The binder, an antibody Fv, covers a mostly helical surface of a Rha family transcriptional regulator from Betaproteobacteria. The site runs from the N-terminal helix through a glycine turn into the next helix and takes in neighboring patches, mixing nonpolar side chains with charged and polar ones.

Target sequence: MSKQSLLKAVDLAGGQAPLARAIAAIVPGSKVSQPLIWGWINSAKFEVPPPEMVIPIAEVLNYRMTPHELRPDLYPNPTDALPAHVANHRQHEAA

Starting Fv: VH: EVQLVESGGGLVQPGGSLRLSCAASGFEEGFPGAHWVRQAPGKGLEWVASIYEVVKASSYADSVKGRFTISADTSKNTAYLQMNSLRAEDTAVYYCARRRSRYYYYSYDSLPDALDYWGQGTLVTVSS VL: DIQMTQSPSSLSASVGDRVTITCRASQSIYDMLAWYQQKPGKAPKLLIYSADNLESGVPSRFSGSRSGTDFTLTISSLQPEDFATYYCQQSWDDHNTFGQGTKVEIK

Modelled complex:
């Protein structure tokens, strides 16, 4: 369920407010706000976070969650959209 | 089981400094945030500062901004509160508190934004 | 900052009474409010999170509710161990403001 991945992301960030503030700091002109994140969590929508937010969320979490873990329907491979140094580190650990 | 133990309280003169520590043990996963809450004698609870290590953010109450600094050392599972330029009104018991990482037993409708774990507090007295 | 106005500041009640404590937020905080109990010389203890979710191990006589920016803690039948001070706390912004507290005293 994609909502569970968003809830884990919020939990790792320490709350909705710190997550929203962190995203806004790295996405110029972002309209991401805490009311918007609250809306994603509390809507009946099935595919959250929205596609354009997957990579920013993974980045502010320092890849504690990957784009694959957030939206496997959009990023089907475990290392999709990871920076090379993150992808290499995870592959070495798995080996 | 999670335990939070504060230390570093004591008696200090106005204008002085103290560093409080909050050592955590027994938690199952990362360190998503740490909070300091104080209580002046006979008064209510006052939030002081929060740090969110994963997203590298912190926040402060207006009453302490510029004087207090919250930090964390995740390798030691310890949060700190550096208190400078102390004033008589900073006299309080200082609690550290943390959110637990939630296991979603019902998995799709609750967001745990509350402070589940509290230490027993450390007394800071600012007096001439 | 978001202001949390808690009322009453104190109340006297007898064992078995129904007790109601109210918090009002100065702006919308959605359901992001928690209730805590504190006994003298002890750290606060979480009772209710997200306005109406009972924390594990808390007796079912405690309940929470929300109407807009008004939040209510109810103790359906007061027990001797419930004489304490109660605080609400908003977690909507990252300033985590507490209400002023409500002392529940024995009548």
């Amino acid at each position: 369920m994609s909502k569970q991945s968003l809830l884990k992301a919020v939990d790792l960030a320490g709350g909705q407010a710190p997550l929203a503030r962190a995203i806004a700091a790295i996405v110029p002109g972002s309209k991401v706000s805490q009311p918007l994140i609250w809306g994603w969590i509390n809507s009946a929508k099935f595919e959250v976070p929205p596609p354009e937010m997957v990579i920013p969320i993974a980045e502010v979490l320092n890849y504690r969650m990957t784009p694959h873990e957030l939206r496997p329907d959009l990023y089907p491979n475990p290392t999709d959209a990871l920076p090379a140094h993150v992808a290499n580190h995870r592959q070495h650990e798995a080996a | 089981e999670v335990q939070l133990v504060e230390s570093g309280g004591g008696l200090v003169q106005p204008g002085g400094s103290l560093r409080l520590s909050c050592a955590a043990s027994g938690f199952e996963e990362g360190f998503p945030g740490a909070h300091w809450v104080r209580q002046a004698p006979g008064k209510g609870l006052e939030w002081v500062a929060s740090i969110y290590e994963v997203v590298k953010a912190s926040s402060y109450a207006d009453s302490v901004k510029g004087r207090f600094t919250i930090s964390a050392d995740t390798s030691k599972n310890t949060a700190y509160l550096q208190m400078n330029s102390l004033r008589a009104e900073d006299t309080a018991v200082y609690y550290c508190a943390r959110r637990r990482s939630r296991y979603y037993y019902y998995s799709y409708d609750s967001l745990p934004d509350a402070l589940d774990y509290w230490g027993q507090g450390t007394l800071v007295t600012v007096s001439s | 900052d978001i202001q949390m106005t808690q009322s009453p500041s104190s109340l006297s009640a007898s064992v078995g009474d129904r007790v109601t404590i109210t918090c009002r937020a100065s702006q919308s905080i959605y359901d992001m409010l928690a209730w805590y109990q504190q006994k003298p010389g002890k750290a606060p203890k979480l009772l209710i999170y997200s306005a109406d979710n009972l924390e594990s191990g808390v007796p079912s006589r405690f309940s929470g509710s929300r109407s807009g920016t008004d939040f209510t803690l109810t103790i359906s039948s007061l027990q001797p161990e419930d004489f304490a001070t109660y605080y609400c706390q908003q977690s909507w912004d990252d300033h985590n403001t507490f209400g002023q507290g409500t002392k529940v005293e024995i009548k």

All structures and binding effects here are model predictions, and experiments might show something different. Binder residues are marked HC (heavy chain) or LC (light chain) and numbered sequentially along each chain, not by an antibody scheme. Residues without a chain label belong to the target. Each candidate is made from, and compared with, the baseline, which is the best design so far.

## Candidate 1: HC Tyr104

HC p.Tyr104Trp, in CDR-H3, is predicted to be tolerated, with no gain over the baseline. The tyrosine has no stable contact with the target, and the tryptophan only grazes Gln4. The larger ring appears to find little surface to bury, and the edit is not kept.

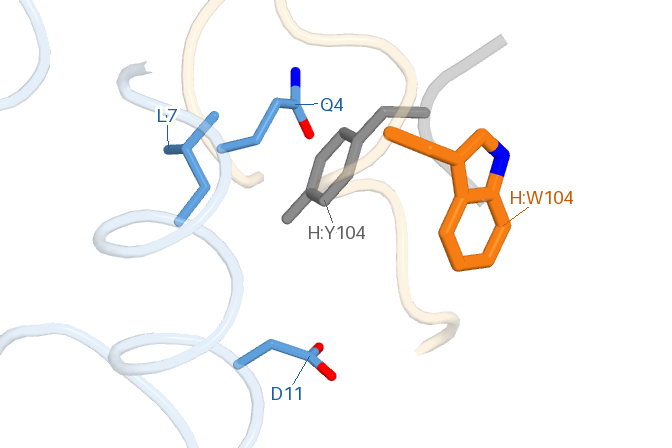
HC p.Tyr104Trp near target Gln4, Leu7 and Asp11, with the old side chain in gray, the new one in orange and target residues in blue. Dashes in these pictures mark polar contacts in a single prediction; the discussion ignores those that don't recur across predictions.

## Candidate 2: HC Arg102

With HC p.Arg102Tyr, the modelled interaction stays about the same. This CDR-H3 arginine hardly reaches Asp11, whereas tyrosine rests against Leu7 and Asp11 and makes a backbone hydrogen bond to the latter. The contacts do not explain why this closer fit brings no benefit. The arginine stays.

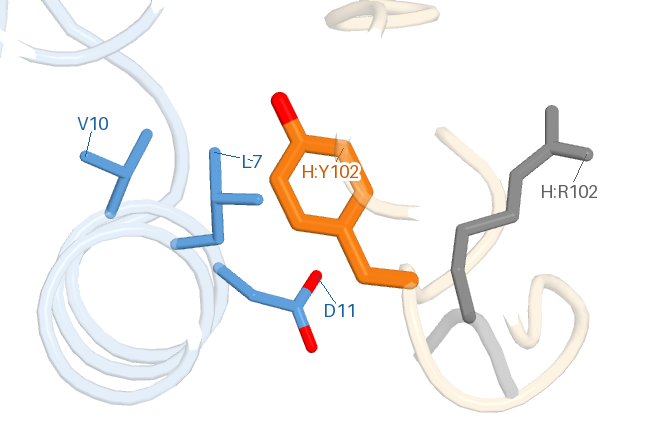
HC p.Arg102Tyr beside target Leu7, Val10 and Asp11.

## Candidate 3: HC Ser58

The calculation neither favors nor disfavors HC p.Ser58Val, in CDR-H2. Serine and valine both make only glancing contact with Arg21, so exchanging a hydroxyl for a branched nonpolar group probably changes little at the interface. The baseline is unchanged.

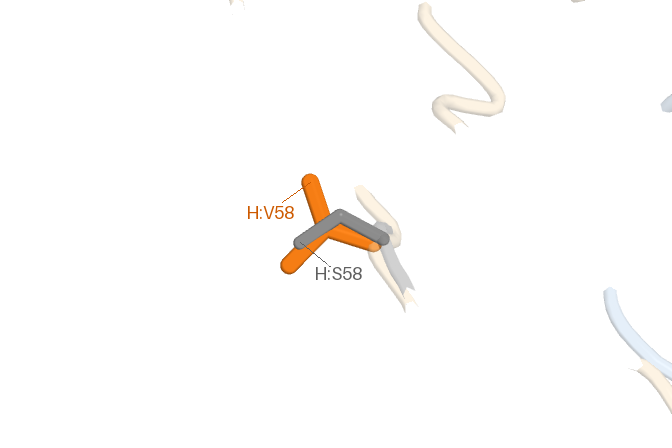
HC p.Ser58Val, with no target residue near enough to be drawn.

## Candidate 4: HC Ser107

HC p.Ser107Phe is predicted to be neutral and is not carried forward. The CDR-H3 serine brushes Gln4, near the start of the target's first helix, while phenylalanine makes no lasting target contact. Added hydrophobic bulk is unlikely to help without a surface to settle on.

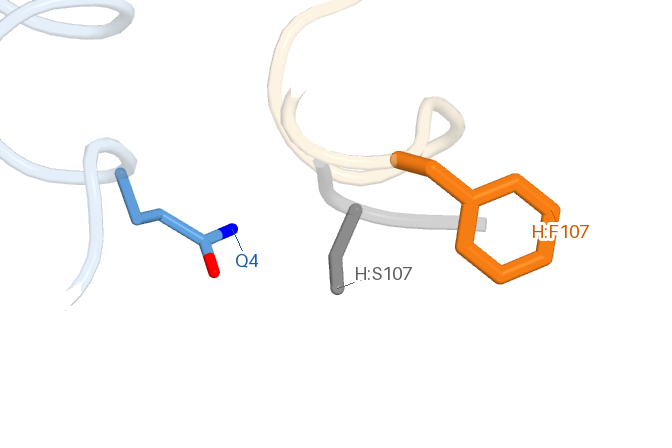
HC p.Ser107Phe shown with target Gln4.

## Candidate 5: HC Leu111

The modelled interaction is no stronger or weaker after HC p.Leu111Met. Leucine at this CDR-H3 position lies against Val10 and Gln16; the more flexible methionine lies along Leu7, Val10 and Asp11. One nonpolar contact patch seems to be traded for a comparable one, and leucine is retained.

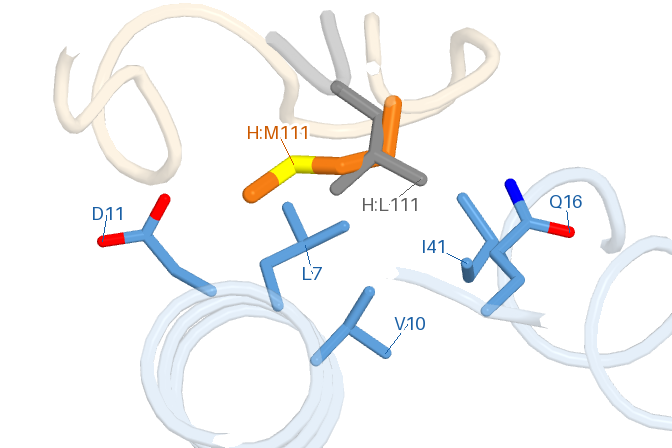
HC p.Leu111Met among target Leu7, Val10, Asp11, Gln16 and Ile41.

## Candidate 6: HC Arg99

HC p.Arg99Leu, at the base of CDR-H3, is predicted to be damaging. The arginine forms a salt bridge with Asp11, donates a hydrogen bond to that residue's backbone and sits against Gly14 in the turn. Leucine keeps only a faint touch on Gly14.

A long, positively charged side chain suits the end of this helix, where an acidic group lies near backbone carbonyls. Leucine can pair with neither, which probably accounts for the loss. The baseline keeps arginine.

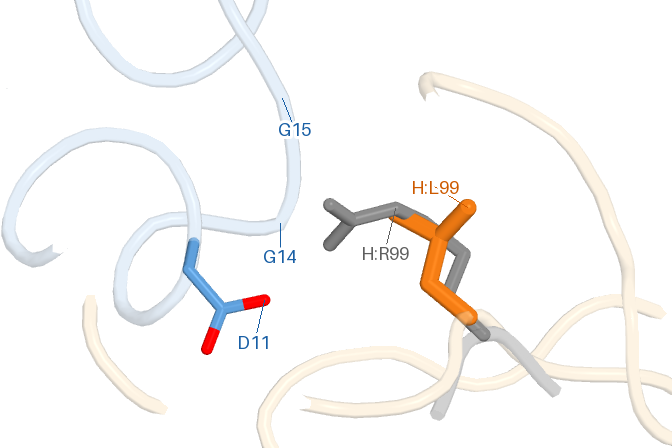
HC p.Arg99Leu facing target Asp11, Gly14 and Gly15.

## Candidate 7: LC Asp94

In CDR-L3, LC p.Asp94Gly is predicted to be tolerated but offers no advantage, so it is not adopted. The aspartate's salt bridge with Arg21 disappears, and glycine scarcely meets that residue. This ion pair may be worth little overall, as often happens when water competes for both charges.

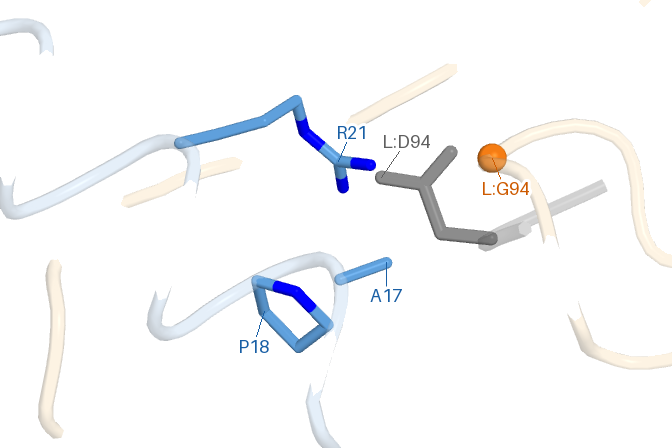
LC p.Asp94Gly near target Ala17, Pro18 and Arg21.

## Candidate 8: LC Asp94

LC p.Asp94Thr leaves the modelled interaction about level with the baseline. Threonine replaces the salt bridge with a hydrogen bond to Arg21 and nestles against Ala17 and Pro18. Elsewhere, HC Tyr108 gains contact with Leu7 while HC Val55 loses contact with Val60. Together with the glycine result, this suggests that a negative charge is optional here. Aspartate remains in the baseline.

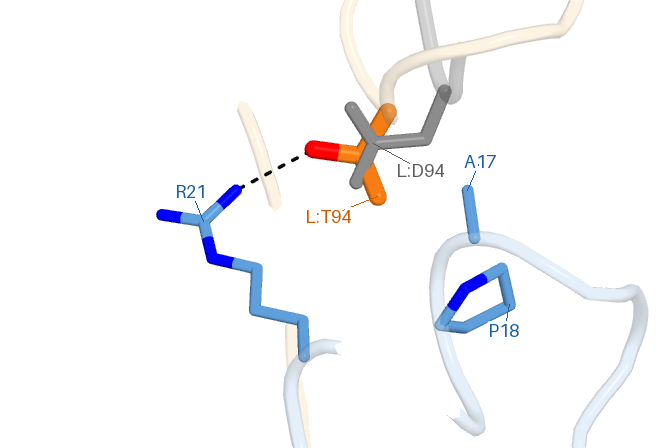
LC p.Asp94Thr beside target Ala17, Pro18 and Arg21.

## Candidate 9: HC Ala57

HC p.Ala57Leu is favored by the calculation and enters the baseline. The CDR-H2 alanine only just reaches Arg21, but leucine fits against Pro18, Arg21 and Ala22 on the target's second helix.

The proline ring, the alanine methyl and the aliphatic stem of arginine can together offer a nonpolar surface. Leucine probably helps by covering what alanine is too short to reach, extending the area already held by HC Tyr52 at Pro18 and HC Val55 at Ala22.

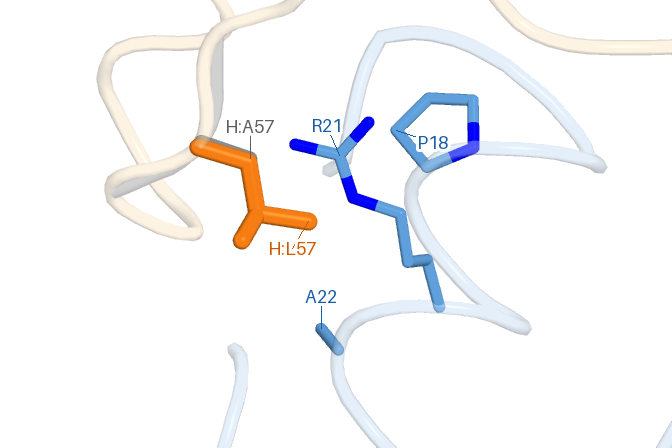
HC p.Ala57Leu with target Pro18, Arg21 and Ala22.

## Candidate 10: LC Tyr30

With LC p.Tyr30Gln, in CDR-L1, the modelled interaction gets stronger, and the edit is carried forward. Both tyrosine and glutamine lie against Trp38. The differences appear nearby, where LC Trp92 gains a hydrogen bond to Gln34 and LC Asp31 loses its hydrogen bond to Trp38.

The slimmer, more flexible glutamine may let the light-chain loops settle differently, but this exchange of contacts does not clearly explain the gain.

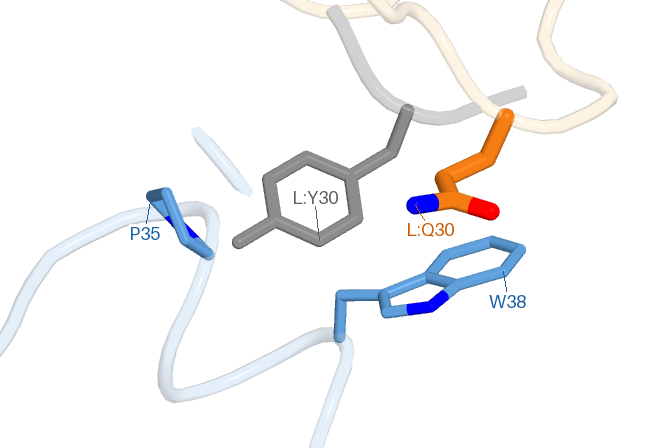
LC p.Tyr30Gln next to target Pro35 and Trp38.

## Candidate 11: HC Ser101

HC p.Ser101Arg makes no appreciable difference to the calculation, and the baseline stands. The CDR-H3 serine hydrogen-bonds to Asp11, whereas arginine merely skims it despite its complementary charge. Meanwhile HC Tyr105 gains a hydrogen bond to Asp11 and packing against Leu7 and Lys8, and HC Tyr103 loses contact with Lys8. The rest of the loop may compensate for the missing serine bond.

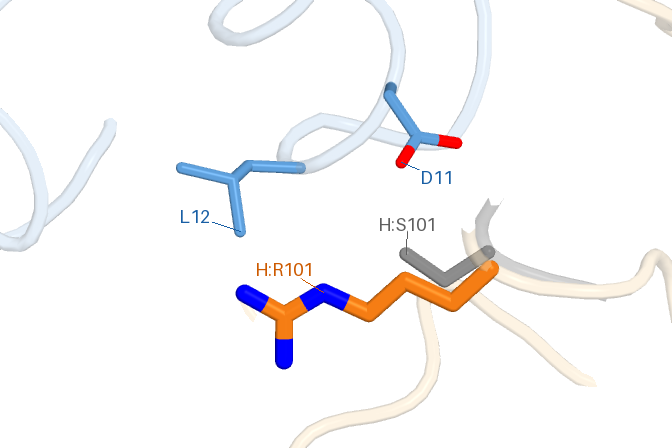
HC p.Ser101Arg near target Asp11 and Leu12.

## Candidate 12: HC Arg99

HC p.Arg99Pro is disfavored by the calculation and is discarded. Arginine's salt bridge to Asp11 and its hydrogen bond to that residue's backbone both vanish, and proline makes no consistent target contact. Proline might also constrain the loop, but since leucine is disfavored too, loss of the arginine's polar contacts is the simpler inference.

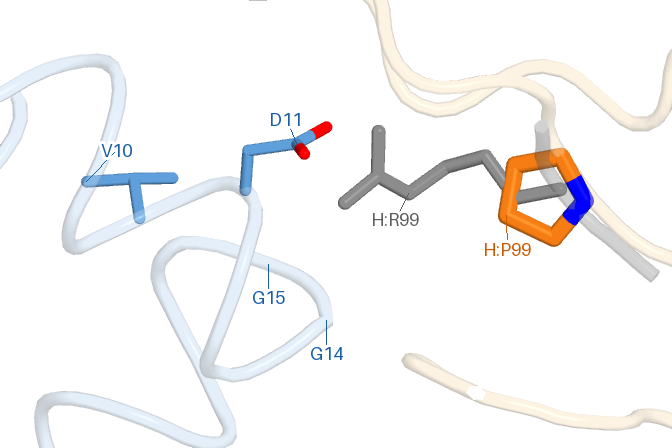
HC p.Arg99Pro with target Val10, Asp11, Gly14 and Gly15.

## Candidate 13: HC Ser58, HC Tyr103 and LC Trp92

The combination HC p.Ser58Thr / HC p.Tyr103Glu / LC p.Trp92Ala is predicted to be advantageous, and all three edits join the baseline.

HC Thr58 keeps the backbone hydrogen bond to Arg21 that serine makes in the preceding baseline. In CDR-H3, HC Tyr103 leans on Lys8, but its glutamate replacement has no persistent target contact. In CDR-L3, LC Trp92 hydrogen-bonds to Gln34 and covers Gln34, Pro35 and Trp38, while alanine only brushes Ala17 and Gln34.

The edited residues thus lose contact overall. Elsewhere, HC Arg99 gains packing against Gly14, and HC Tyr105 gains a backbone hydrogen bond to Gln4 and contact with Leu7, although HC Ser101 loses its hydrogen bond to Asp11. Removing bulky rings may let CDR-H3 sit better along the first helix. No edit is tested alone, so none can be given the credit.

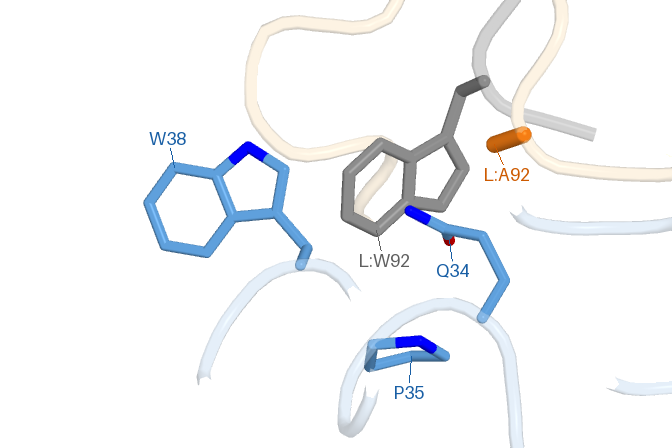
LC p.Trp92Ala beside target Gln34, Pro35 and Trp38.

## Candidate 14: HC Gly30

For HC p.Gly30Ser, in CDR-H1, predicted binding is essentially unchanged. Glycine makes marginal contact with Arg64, and serine forms a hydrogen bond to it. Bonding to a flexible side chain on a target loop may only just repay the cost of displacing water. Glycine is kept.

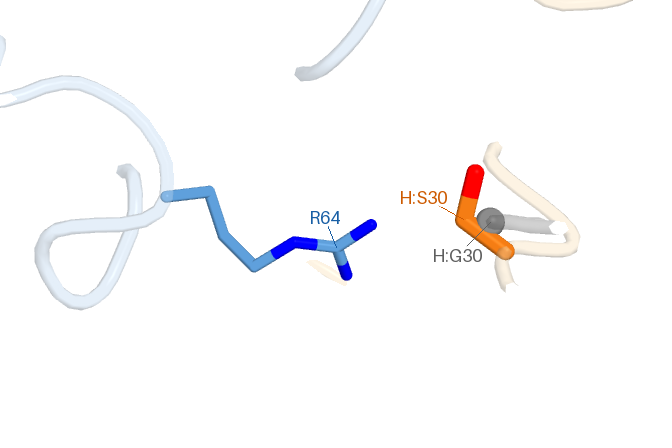
HC p.Gly30Ser shown with target Arg64.

## Candidate 15: HC Arg102

HC p.Arg102Leu is predicted to be tolerated without improving on the baseline, and it is not taken up. Leucine preserves the arginine's backbone hydrogen bond to Asp11 and adds packing against Leu7, Lys8 and Asp11. However, HC Tyr105 loses its backbone hydrogen bond to Gln4 and its packing against Gln4 and Leu7, so gains and losses may cancel. As with tyrosine here, more local contact does not yield a stronger modelled interaction.

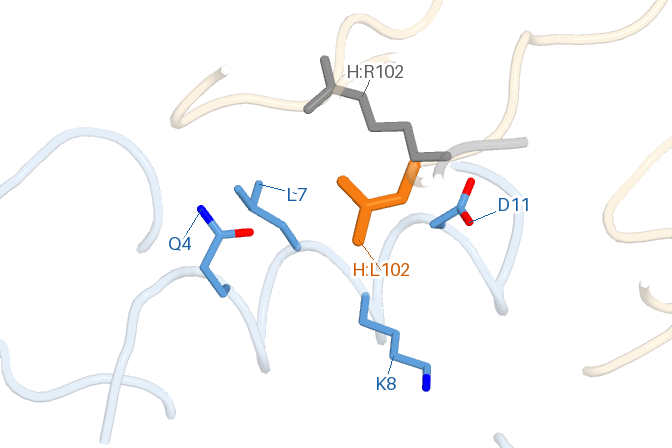
HC p.Arg102Leu alongside target Gln4, Leu7, Lys8 and Asp11.

## The resulting design

Candidate 13 is the best design overall, with a modelled interaction far stronger than that of the starting Fv and a confidently predicted interface. It carries HC p.Ala57Leu / HC p.Ser58Thr / HC p.Tyr103Glu / LC p.Tyr30Gln / LC p.Trp92Ala.

Final Fv: VH: EVQLVESGGGLVQPGGSLRLSCAASGFEEGFPGAHWVRQAPGKGLEWVASIYEVVKLTSYADSVKGRFTISADTSKNTAYLQMNSLRAEDTAVYYCARRRSREYYYSYDSLPDALDYWGQGTLVTVSS VL: DIQMTQSPSSLSASVGDRVTITCRASQSIQDMLAWYQQKPGKAPKLLIYSADNLESGVPSRFSGSRSGTDFTLTISSLQPEDFATYYCQQSADDHNTFGQGTKVEIK

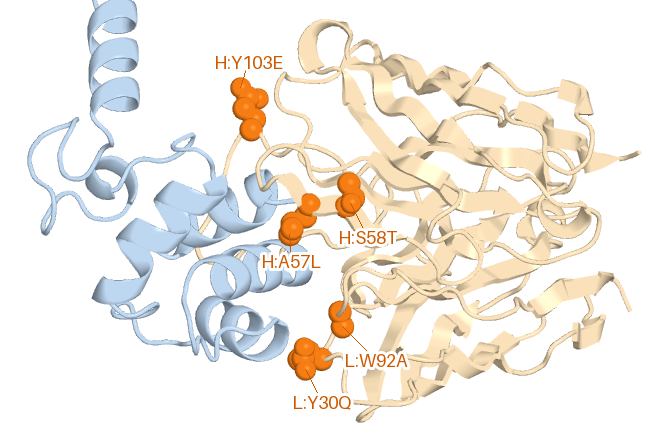
The whole final complex, with the target in pale blue, the binder in pale orange and side chains that differ from the start as orange spheres.

## What this target wants from a binder

The predictions favor arginine at HC position 99, paired with Asp11 and reaching the Gly14 turn, and a leucine-sized nonpolar side chain at HC position 57, covering Pro18, Arg21 and Ala22. At LC position 30 they prefer glutamine to tyrosine; in the final model it lies against Pro35 and Trp38 and hydrogen-bonds to Gln34. HC Thr58, HC Glu103 and LC Ala92 are supported only as a set.

Several unedited residues also carry the modelled interface, though alternatives to them are untested. HC Pro32, HC Tyr52, HC Val54 and HC Val55 cover the largely nonpolar surface around Leu12, Ala13, Pro18, Val60 and Leu61. HC Tyr105 lies along the first helix, LC Asp31 hydrogen-bonds to Trp38, and LC Met32 rests on Gln16.

The predictions argue against giving up the polar contacts of HC Arg99. They are indifferent to the LC Asp94 salt bridge and to leucine versus methionine at HC position 111, and they do not reward the aromatic replacements at HC positions 102, 104 and 107. Avoid judging an edit by its own contacts alone, since neighboring residues can gain or lose theirs at the same time.